The site on glutathione peroxidase considered here is made entirely of loops, where oily leucine, phenylalanine and tryptophan side chains lie among glycines and polar groups. A binder has to cover this uneven surface while compensating any polar atoms it takes away from water.

Target sequence: MTEFYDLAPLDSKCNPFPFQQFKGKVVLIVNVASRCGFTPQYAELEALYKKYNDKGLVVLGFPCNQFGGQEPGSAEDIAKFCSMNYGITFPILQKIDVNGRNENPVYKFLKSRKAGLLGFRGIKWNFEKFLIDSEGTVLARYPSLTKPMSIEPTIENLLNL

Starting minibinder, 83 residues: QSPFHLSPEQAEAIRKQIEELLKELEKAGVKDAEAKEATELIESMAEDIEKMAEDDDGHEQAMQLFKPLKEFVDEVLEAIRRQ

Structure prediction before any mutation:
Amino acid sequence: MTEFYDLAPLDSKCNPFPFQQFKGKVVLIVNVASRCGFTPQYAELEALYKKYNDKGLVVLGFPCNQFGGQEPGSAEDIAKFCSMNYGITFPILQKIDVNGRNENPVYKFLKSRKAGLLGFRGIKWNFEKFLIDSEGTVLARYPSLTKPMSIEPTIENLLNL
Amino acid sequence: QSPFHLSPEQAEAIRKQIEELLKELEKAGVKDAEAKEATELIESMAEDIEKMAEDDDGHEQAMQLFKPLKEFVDEVLEAIRRQ
Repeated sequence: MTEFYDLAPLDSKCNPFPFQQFKGKVVLIVNVASRCGFTPQYAELEALYKKYNDKGLVVLGFPCNQFGGQEPGSAEDIAKFCSMNYGITFPILQKIDVNGRNENPVYKFLKSRKAGLLGFRGIKWNFEKFLIDSEGTVLARYPSLTKPMSIEPTIENLLNL
Repeated sequence: QSPFHLSPEQAEAIRKQIEELLKELEKAGVKDAEAKEATELIESMAEDIEKMAEDDDGHEQAMQLFKPLKEFVDEVLEAIRRQ
């Protein structure tokens, strides 16, 4: 059985990015796109990252093109674009599929642990969020409309703040 | 406009199909918070698709996304009917 810390996606430069490094951390994972109505959420994700990273929060963005996002170029180009245009400093990882036969193993795992709206397991749009506690348990899944700052009280509780 | 901006007929057809789906959701009625949130998400998705259909670079993506939008609408309608 795959555990959260056994996962090792690639970063934006195609290097292994093992989740073992996050043992004891709270992790917020978001599928992102550069062109959608939810891009204002980048600012709130960055605010959470800046406020809580030194207290044990990790924020990870996975670019995904399955929802009409135009994600040209490599994952490295996407990460540079996000940094330059949205001021993002949290890790932007490999571009992935989140649904379908070629779904990334991280999203296969996350979806197996938490259903979304109305019990549906598939990722429905950009900016769905998964929150993983300090023991690697997928605690919660938030739909695209959930603003990142609304998750802050739960993050503080998990970090014992 | 660029040559990739679809004909007025094609752009209007996408808009009309989306409008029909949203009307079906409105007629179905909504009883609980999760069904209401799913409907609000569908409305946001539909808005993004319509904006893509107007963008020179987004026409084919908008057309490709209509099927999964309709599938999600159908799933939500089915869930509402079981309530």

All structures and binding outcomes here are computed predictions, not measurements. Each mutant is made from the baseline, the best design so far, and compared with it.

## Mutant 1

The binder takes methionine in place of Glu37, glutamine in place of Asp55, and phenylalanine in place of both Leu41 and Val76. Glu37, Leu41 and Val76 touch target Leu117, Phe38 and Leu118 respectively, while Asp55 has no steady partner. Binding-wise, this mutant is predicted to be greatly impaired and is dropped. It cannot be placed reliably on the target, perhaps because two added rings crowd the interface.

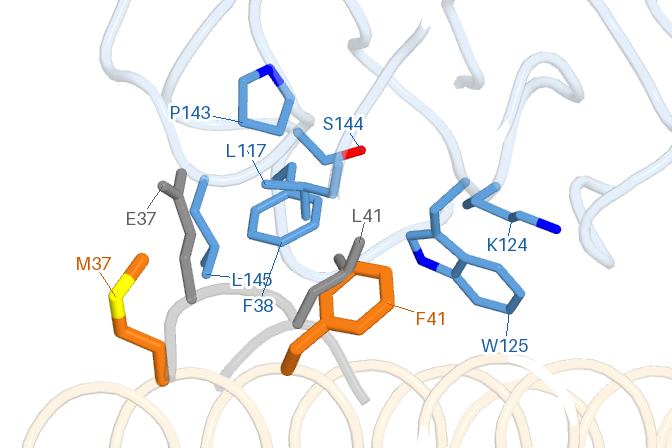
Phenylalanine in place of Leu41 and methionine in place of Glu37, overlaid on the baseline pose, with old side chains gray, new ones orange, and target residues including Phe38, Leu117 and Trp125 blue. The close-ups each come from a single predicted structure, whose polar contacts are dashed; the description keeps to bonds found in a majority of the models.

## Mutant 2

Helix 2 takes glutamate in place of Asp48, which hydrogen-bonds to the backbone of target Gly37. Given this replacement, the model expects improved binding, and it is carried forward. Glu48 makes the same bond, so its extra methylene may let it reach with less strain.

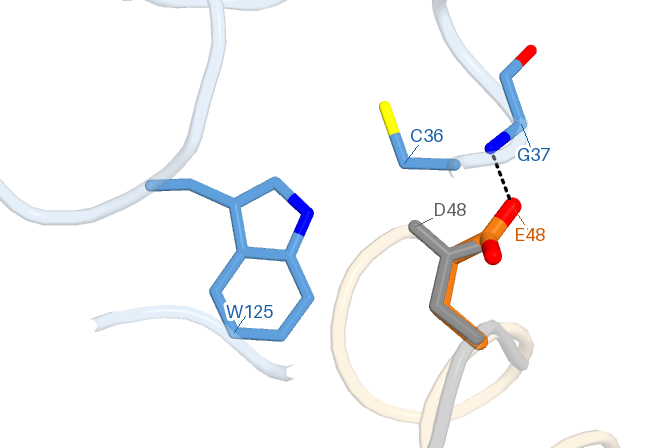
Glutamate in place of Asp48, with target Cys36, Gly37 and Trp125.

## Mutant 3

This mutant has isoleucine in place of Ser44, arginine in place of Gly58, aspartate in place of Gln61 and glutamine in place of Pro68. Ser44 grazes target Phe38 and Leu145, Gln61 rests on target Gly68 and Gln70, and the others lack steady contacts. The predicted effect is a tighter hold, and all four join the baseline.

Ile44 lies against target Leu145, while Asp61 only brushes target Gly69. Arg58 and Gln68 hydrogen-bond to the target backbone at Gly68 and Gln66 respectively. Both the oily contact and the new bonds could help, but their shares cannot be separated.

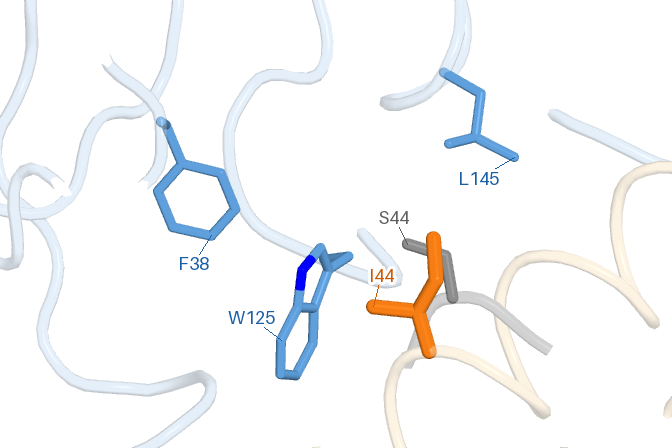
Isoleucine in place of Ser44, with target Phe38, Trp125 and Leu145.

## Mutant 4

Helix 2 takes tyrosine in place of Ala38, which just reaches target Leu117 and Leu118. In predicted binding, the mutant is improved, and it becomes the baseline. Tyr38 nestles against target Leu117, Leu118, Phe120 and Lys124 and hydrogen-bonds to the Leu117 backbone. The ring probably fills space that alanine leaves empty.

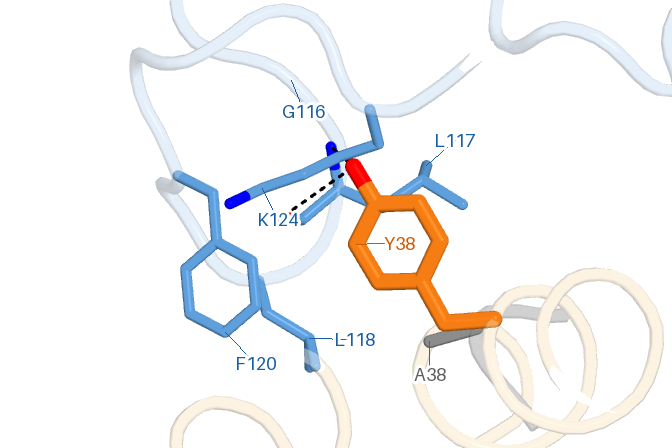
Tyrosine in place of Ala38, with target Leu117, Leu118, Phe120 and Lys124.

## Mutant 5

The replacements are glutamate in place of Tyr38, leucine in place of Ile44, valine in place of Glu48 and isoleucine in place of Arg82. In this baseline, Tyr38 sits against the target's Leu117 loop, Ile44 touches target Phe38, Glu48 bonds to target Gln70, and Arg82 has no steady contact. Given these four, the model expects greatly diminished binding, so the baseline stands. No dependable complex emerges, plausibly because a ring and hydrogen bonds are lost together.

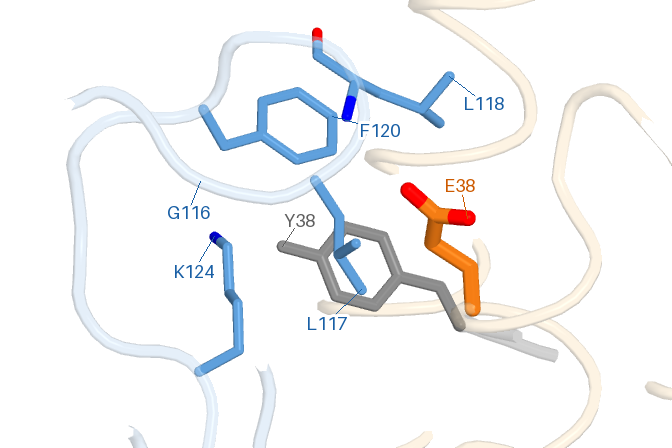
Glutamate in place of Tyr38, with target Leu117, Leu118, Phe120 and Lys124.

## Mutant 6

The change is tyrosine in place of Ala35, a helix 2 residue touching target Leu118. The predicted hold is far looser, and alanine stays. Tyr35 still meets Leu118, but binder Leu41 loses target Phe38, suggesting that the bulk displaces the helix.

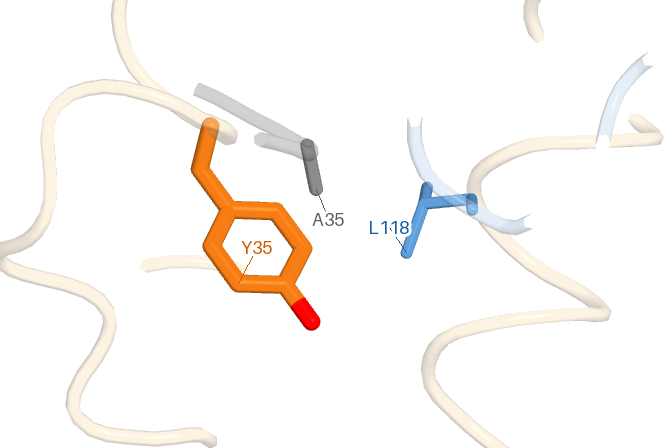
Tyrosine in place of Ala35, with target Leu118.

## Mutant 7

Helix 2 takes isoleucine in place of Met45, which lies on target Trp125. Binding-wise, the mutant is modelled as essentially unchanged, and methionine stays. Ile45 also touches the tryptophan, which apparently accepts either hydrophobic shape.

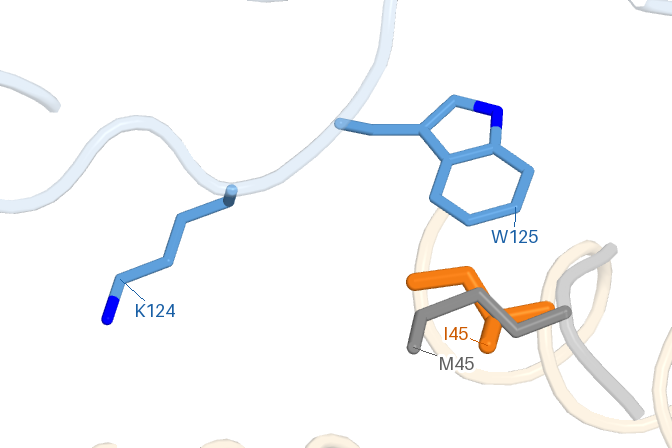
Isoleucine in place of Met45, with target Lys124 and Trp125.

## Mutant 8

The binder takes methionine in place of Arg58, lysine in place of Glu75, isoleucine in place of Val76 and asparagine in place of Ala79. Arg58 bonds to target Gly68. The others, on helix 3, together cover target Leu118 and Phe120, with Glu75 salt-bridged to target Lys124. Given this set, expected binding is sharply diminished, and none is kept. The binder's placement becomes uncertain, and charge reversal opposite Lys124 is one plausible cause.

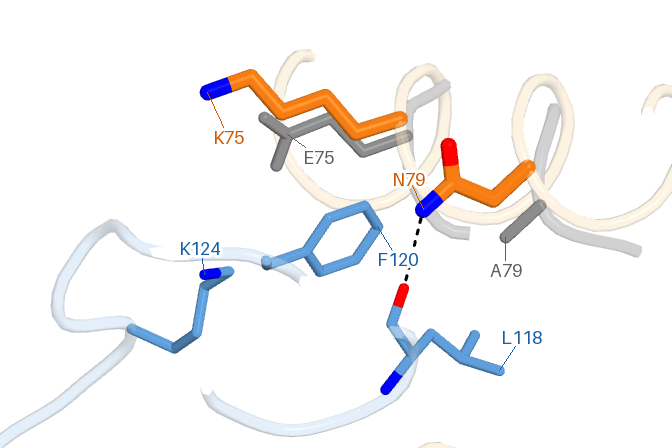
Asparagine in place of Ala79 and lysine in place of Glu75, with target Leu118, Phe120 and Lys124.

## Mutant 9

The change is isoleucine in place of Gln68, which bonds from helix 3 to the backbone of target Gln66. The predicted hold is neither clearly tighter nor looser, so glutamine stays. Ile68 only skims target Gln66 and Phe67, and binder Ala79 loses target Leu118. New contacts, binder Asp61 with target Gly68 and binder Leu65 with target Phe67, may offset the missing bond.

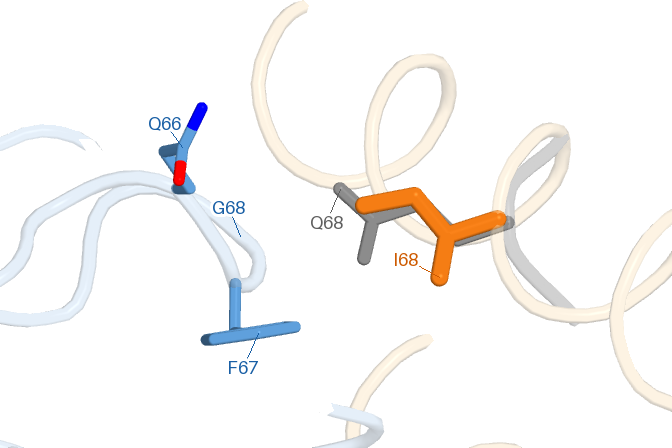
Isoleucine in place of Gln68, with target Gln66, Phe67 and Gly68.

## Mutant 10

This mutant has aspartate in place of Glu48, leucine in place of Met52, and asparagine in place of both Arg58 and Gln68. Met52 touches target Gly68, and the other three hydrogen-bond along the same target loop. In binding terms, it is predicted to be badly impaired and is discarded. The model finds no convincing arrangement, possibly because three shortened polar side chains fall short of their partners.

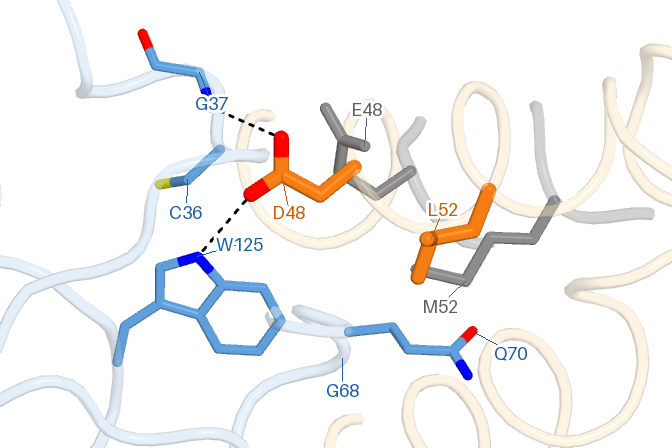
Aspartate in place of Glu48 and leucine in place of Met52, with target Gly37, Gly68 and Gln70.

## Mutant 11

The binder's C-terminus takes tyrosine in place of Gln83, which grazes target Leu118. Given this replacement, the model expects diminished binding, and glutamine stays. Tyr83 finds no steady partner, and binder Arg58 no longer sits near the like-charged target Arg35. These contacts do not explain the decline.

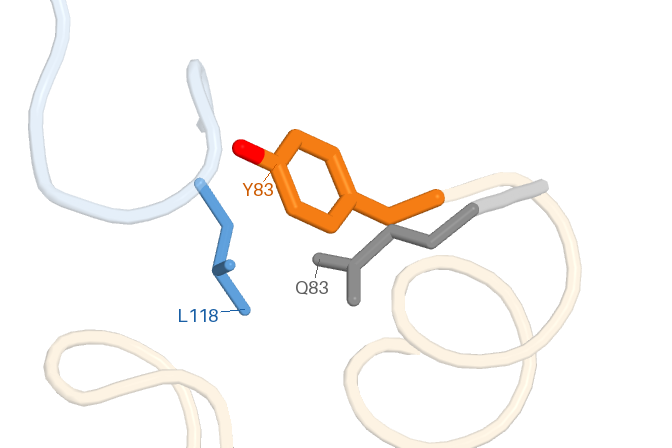
Tyrosine in place of Gln83, with target Leu118.

## Mutant 12

The replacements are phenylalanine in place of Glu37, serine in place of Leu41, phenylalanine in place of Leu65 and isoleucine in place of Glu75. Glu37 touches target Leu117, Pro143 and Leu145, both leucines meet target Trp125, and Glu75 pairs with target Lys124. The computed hold is much looser, leaving the baseline as it is. No trustworthy binding geometry remains, which may reflect disrupted packing around Trp125 and the missing salt bridge.

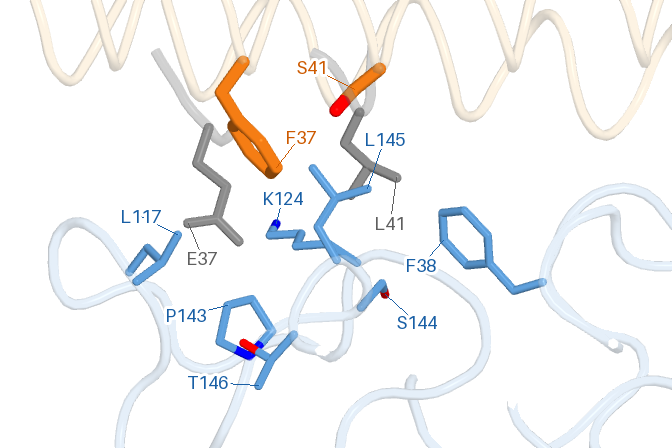
Phenylalanine in place of Glu37 and serine in place of Leu41, overlaid on the baseline pose, with target Phe38, Leu117, Pro143 and Leu145.

## Mutant 13

Helix 3 takes serine in place of Asp61, which lightly touches target Gly68 and Gly69. Binding-wise, the prediction is about unchanged, and aspartate stays. Ser61 makes the same faint contacts, so neither side chain seems to contribute much.

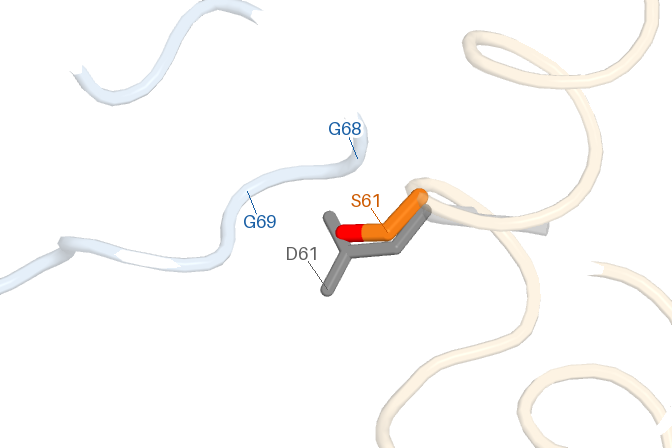
Serine in place of Asp61, with target Gly68 and Gly69.

## Mutant 14

The binder takes glutamate in place of Gln10, arginine in place of Lys16, histidine in place of Tyr38 and leucine in place of Met52. The first two lie on helix 1, off the interface; Tyr38 bonds to target Leu117, and Met52 touches target Gly68. Given these replacements, the model expects much diminished binding, and all are dropped.

Leu52 keeps its contact, and binder Arg58 gains a bond to target Gly69. However, His38 lacks tyrosine's hydrogen bond and its contact with target Lys124, while binder Ala35 and Leu65 lose target Leu118 and Gly68 respectively. The smaller ring is a likely contributor, though it is not tested alone.

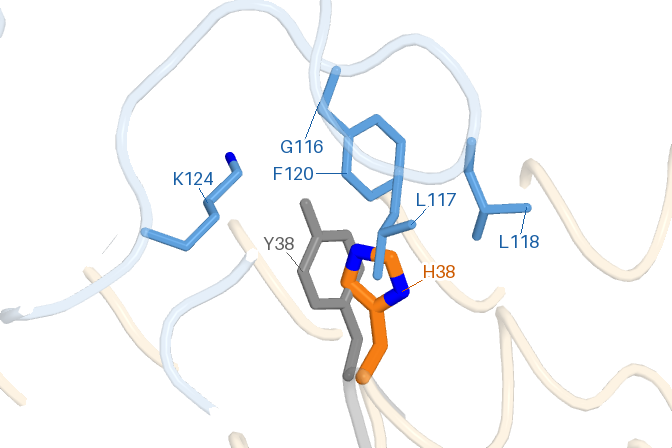
Histidine in place of Tyr38, with target Leu117, Leu118, Phe120 and Lys124.

## Mutant 15

This mutant has aspartate in place of Glu37, proline in place of Glu40, isoleucine in place of Leu65 and valine in place of Ala79. Glu37 and, marginally, Glu40 meet target Leu145; Leu65 touches target Gly68 and Trp125, and Ala79 touches target Leu118 and Phe120. The predicted effect is a far looser hold, so the baseline stands. The complex cannot be modelled with confidence. Proline, lacking a backbone NH, may distort helix 2.

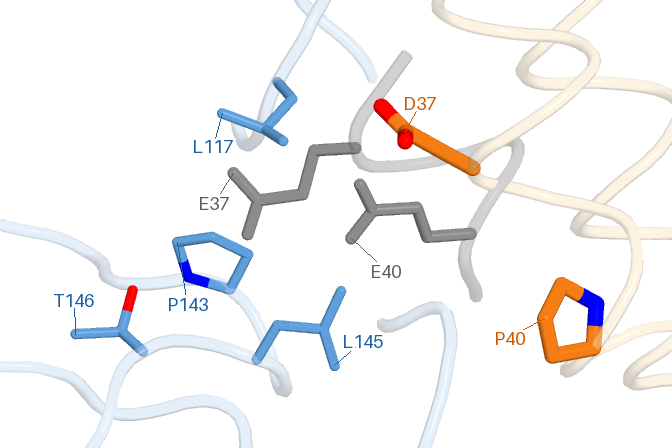
Aspartate in place of Glu37 and proline in place of Glu40, overlaid on the baseline pose, with target Leu117, Pro143 and Leu145.

## Mutant 16

Helix 2 takes tyrosine in place of Glu34, which lies against target Leu117 and Leu118 and hydrogen-bonds to the latter's backbone. In predicted binding, the mutant is severely impaired, and glutamate stays. Tyr34 touches both leucines but makes no such bond. Binder Ala35 loses target Leu118, although binder Val76 gains target Phe120. The bond probably pins this loop in a way that packing alone cannot.

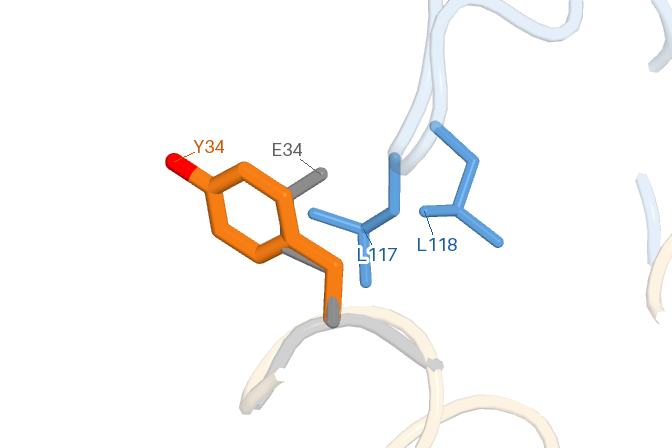
Tyrosine in place of Glu34, with target Leu117 and Leu118.

## Mutant 17

Helix 3 takes alanine in place of Phe72, which rests on target Phe120 and Lys124. Given this truncation, the model expects diminished binding, and phenylalanine stays. Ala72 makes no steady contact, binder Tyr38 loses its hydrogen bond and target Phe120, and binder Leu41 loses target Phe38. The ring therefore seems to brace its neighbors too.

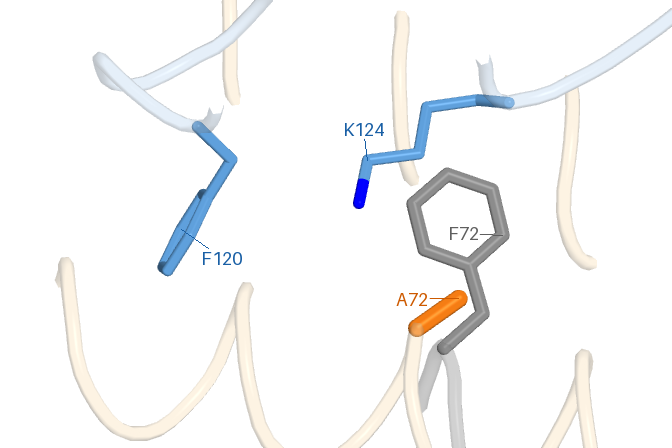
Alanine in place of Phe72, with target Phe120 and Lys124.

## Mutant 18

The replacements are serine in place of Ala13, leucine in place of Ile42, and isoleucine in place of both Glu37 and Met45. Only the last two steadily touch the target, Glu37 at Leu117, Pro143 and Leu145, and Met45 at Trp125. The predicted hold is looser, and none is kept. Ile37 retains only target Leu117, binder Phe72 loses target Phe120, and binder Leu41 gains target Ser144. Ile45 keeps its contact and is about neutral alone, so suspicion falls on position 37, though the other two may contribute.

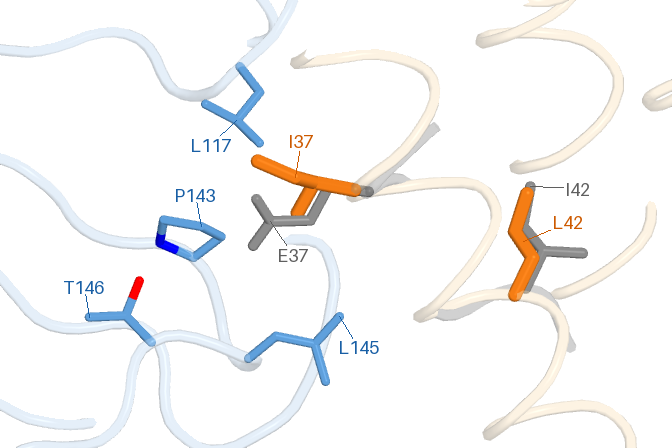
Isoleucine in place of Glu37 and leucine in place of Ile42, with target Leu117, Pro143 and Leu145.

## The resulting design

The best design overall is mutant 4, predicted to bind far better than the start. It carries the replacements Tyr38, Ile44, Glu48, Arg58, Asp61 and Gln68.

Final sequence: QSPFHLSPEQAEAIRKQIEELLKELEKAGVKDAEAKEYTELIEIMAEEIEKMAEDDDRHEDAMQLFKQLKEFVDEVLEAIRRQ

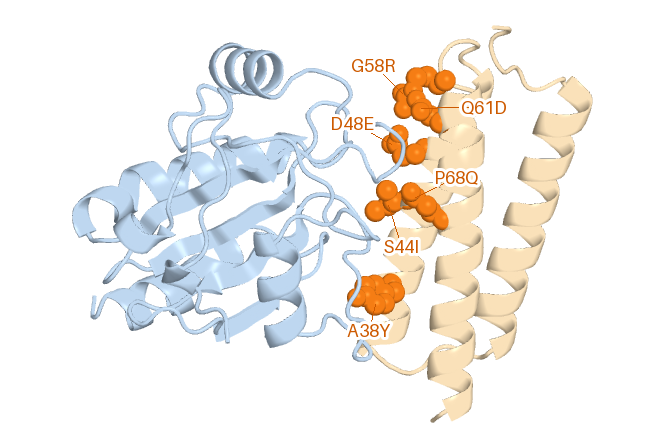
The whole final complex, with the target pale blue, the binder pale orange, and side chains that differ from the start as orange spheres.

The predictions favor a binder whose helices 2 and 3 enclose the target loop from Leu117 to Lys124. On the binder, that means Glu34 and Tyr38 for backbone hydrogen bonds, rings at 38 and 72, a small residue at 35, and Glu75 opposite the target's lysine. Hydrophobic binder residues at 41, 44, 45 and 65 cover target Phe38 and Trp125, while Glu37 reaches target Pro143 and Leu145. Long polar side chains at binder positions 48, 58 and 68 suit the target loop from Gln66 to Gln70, although isoleucine does about as well at 68, and positions 45 and 61 also allow some latitude.

The predictions disfavor tyrosine at binder positions 34, 35 and 83, and removal of the ring at 72. Less certainly, since these come only in combinations, they argue against replacing Glu37 or Tyr38, shortening the long polar side chains, reversing the charge at 75, or putting proline in helix 2.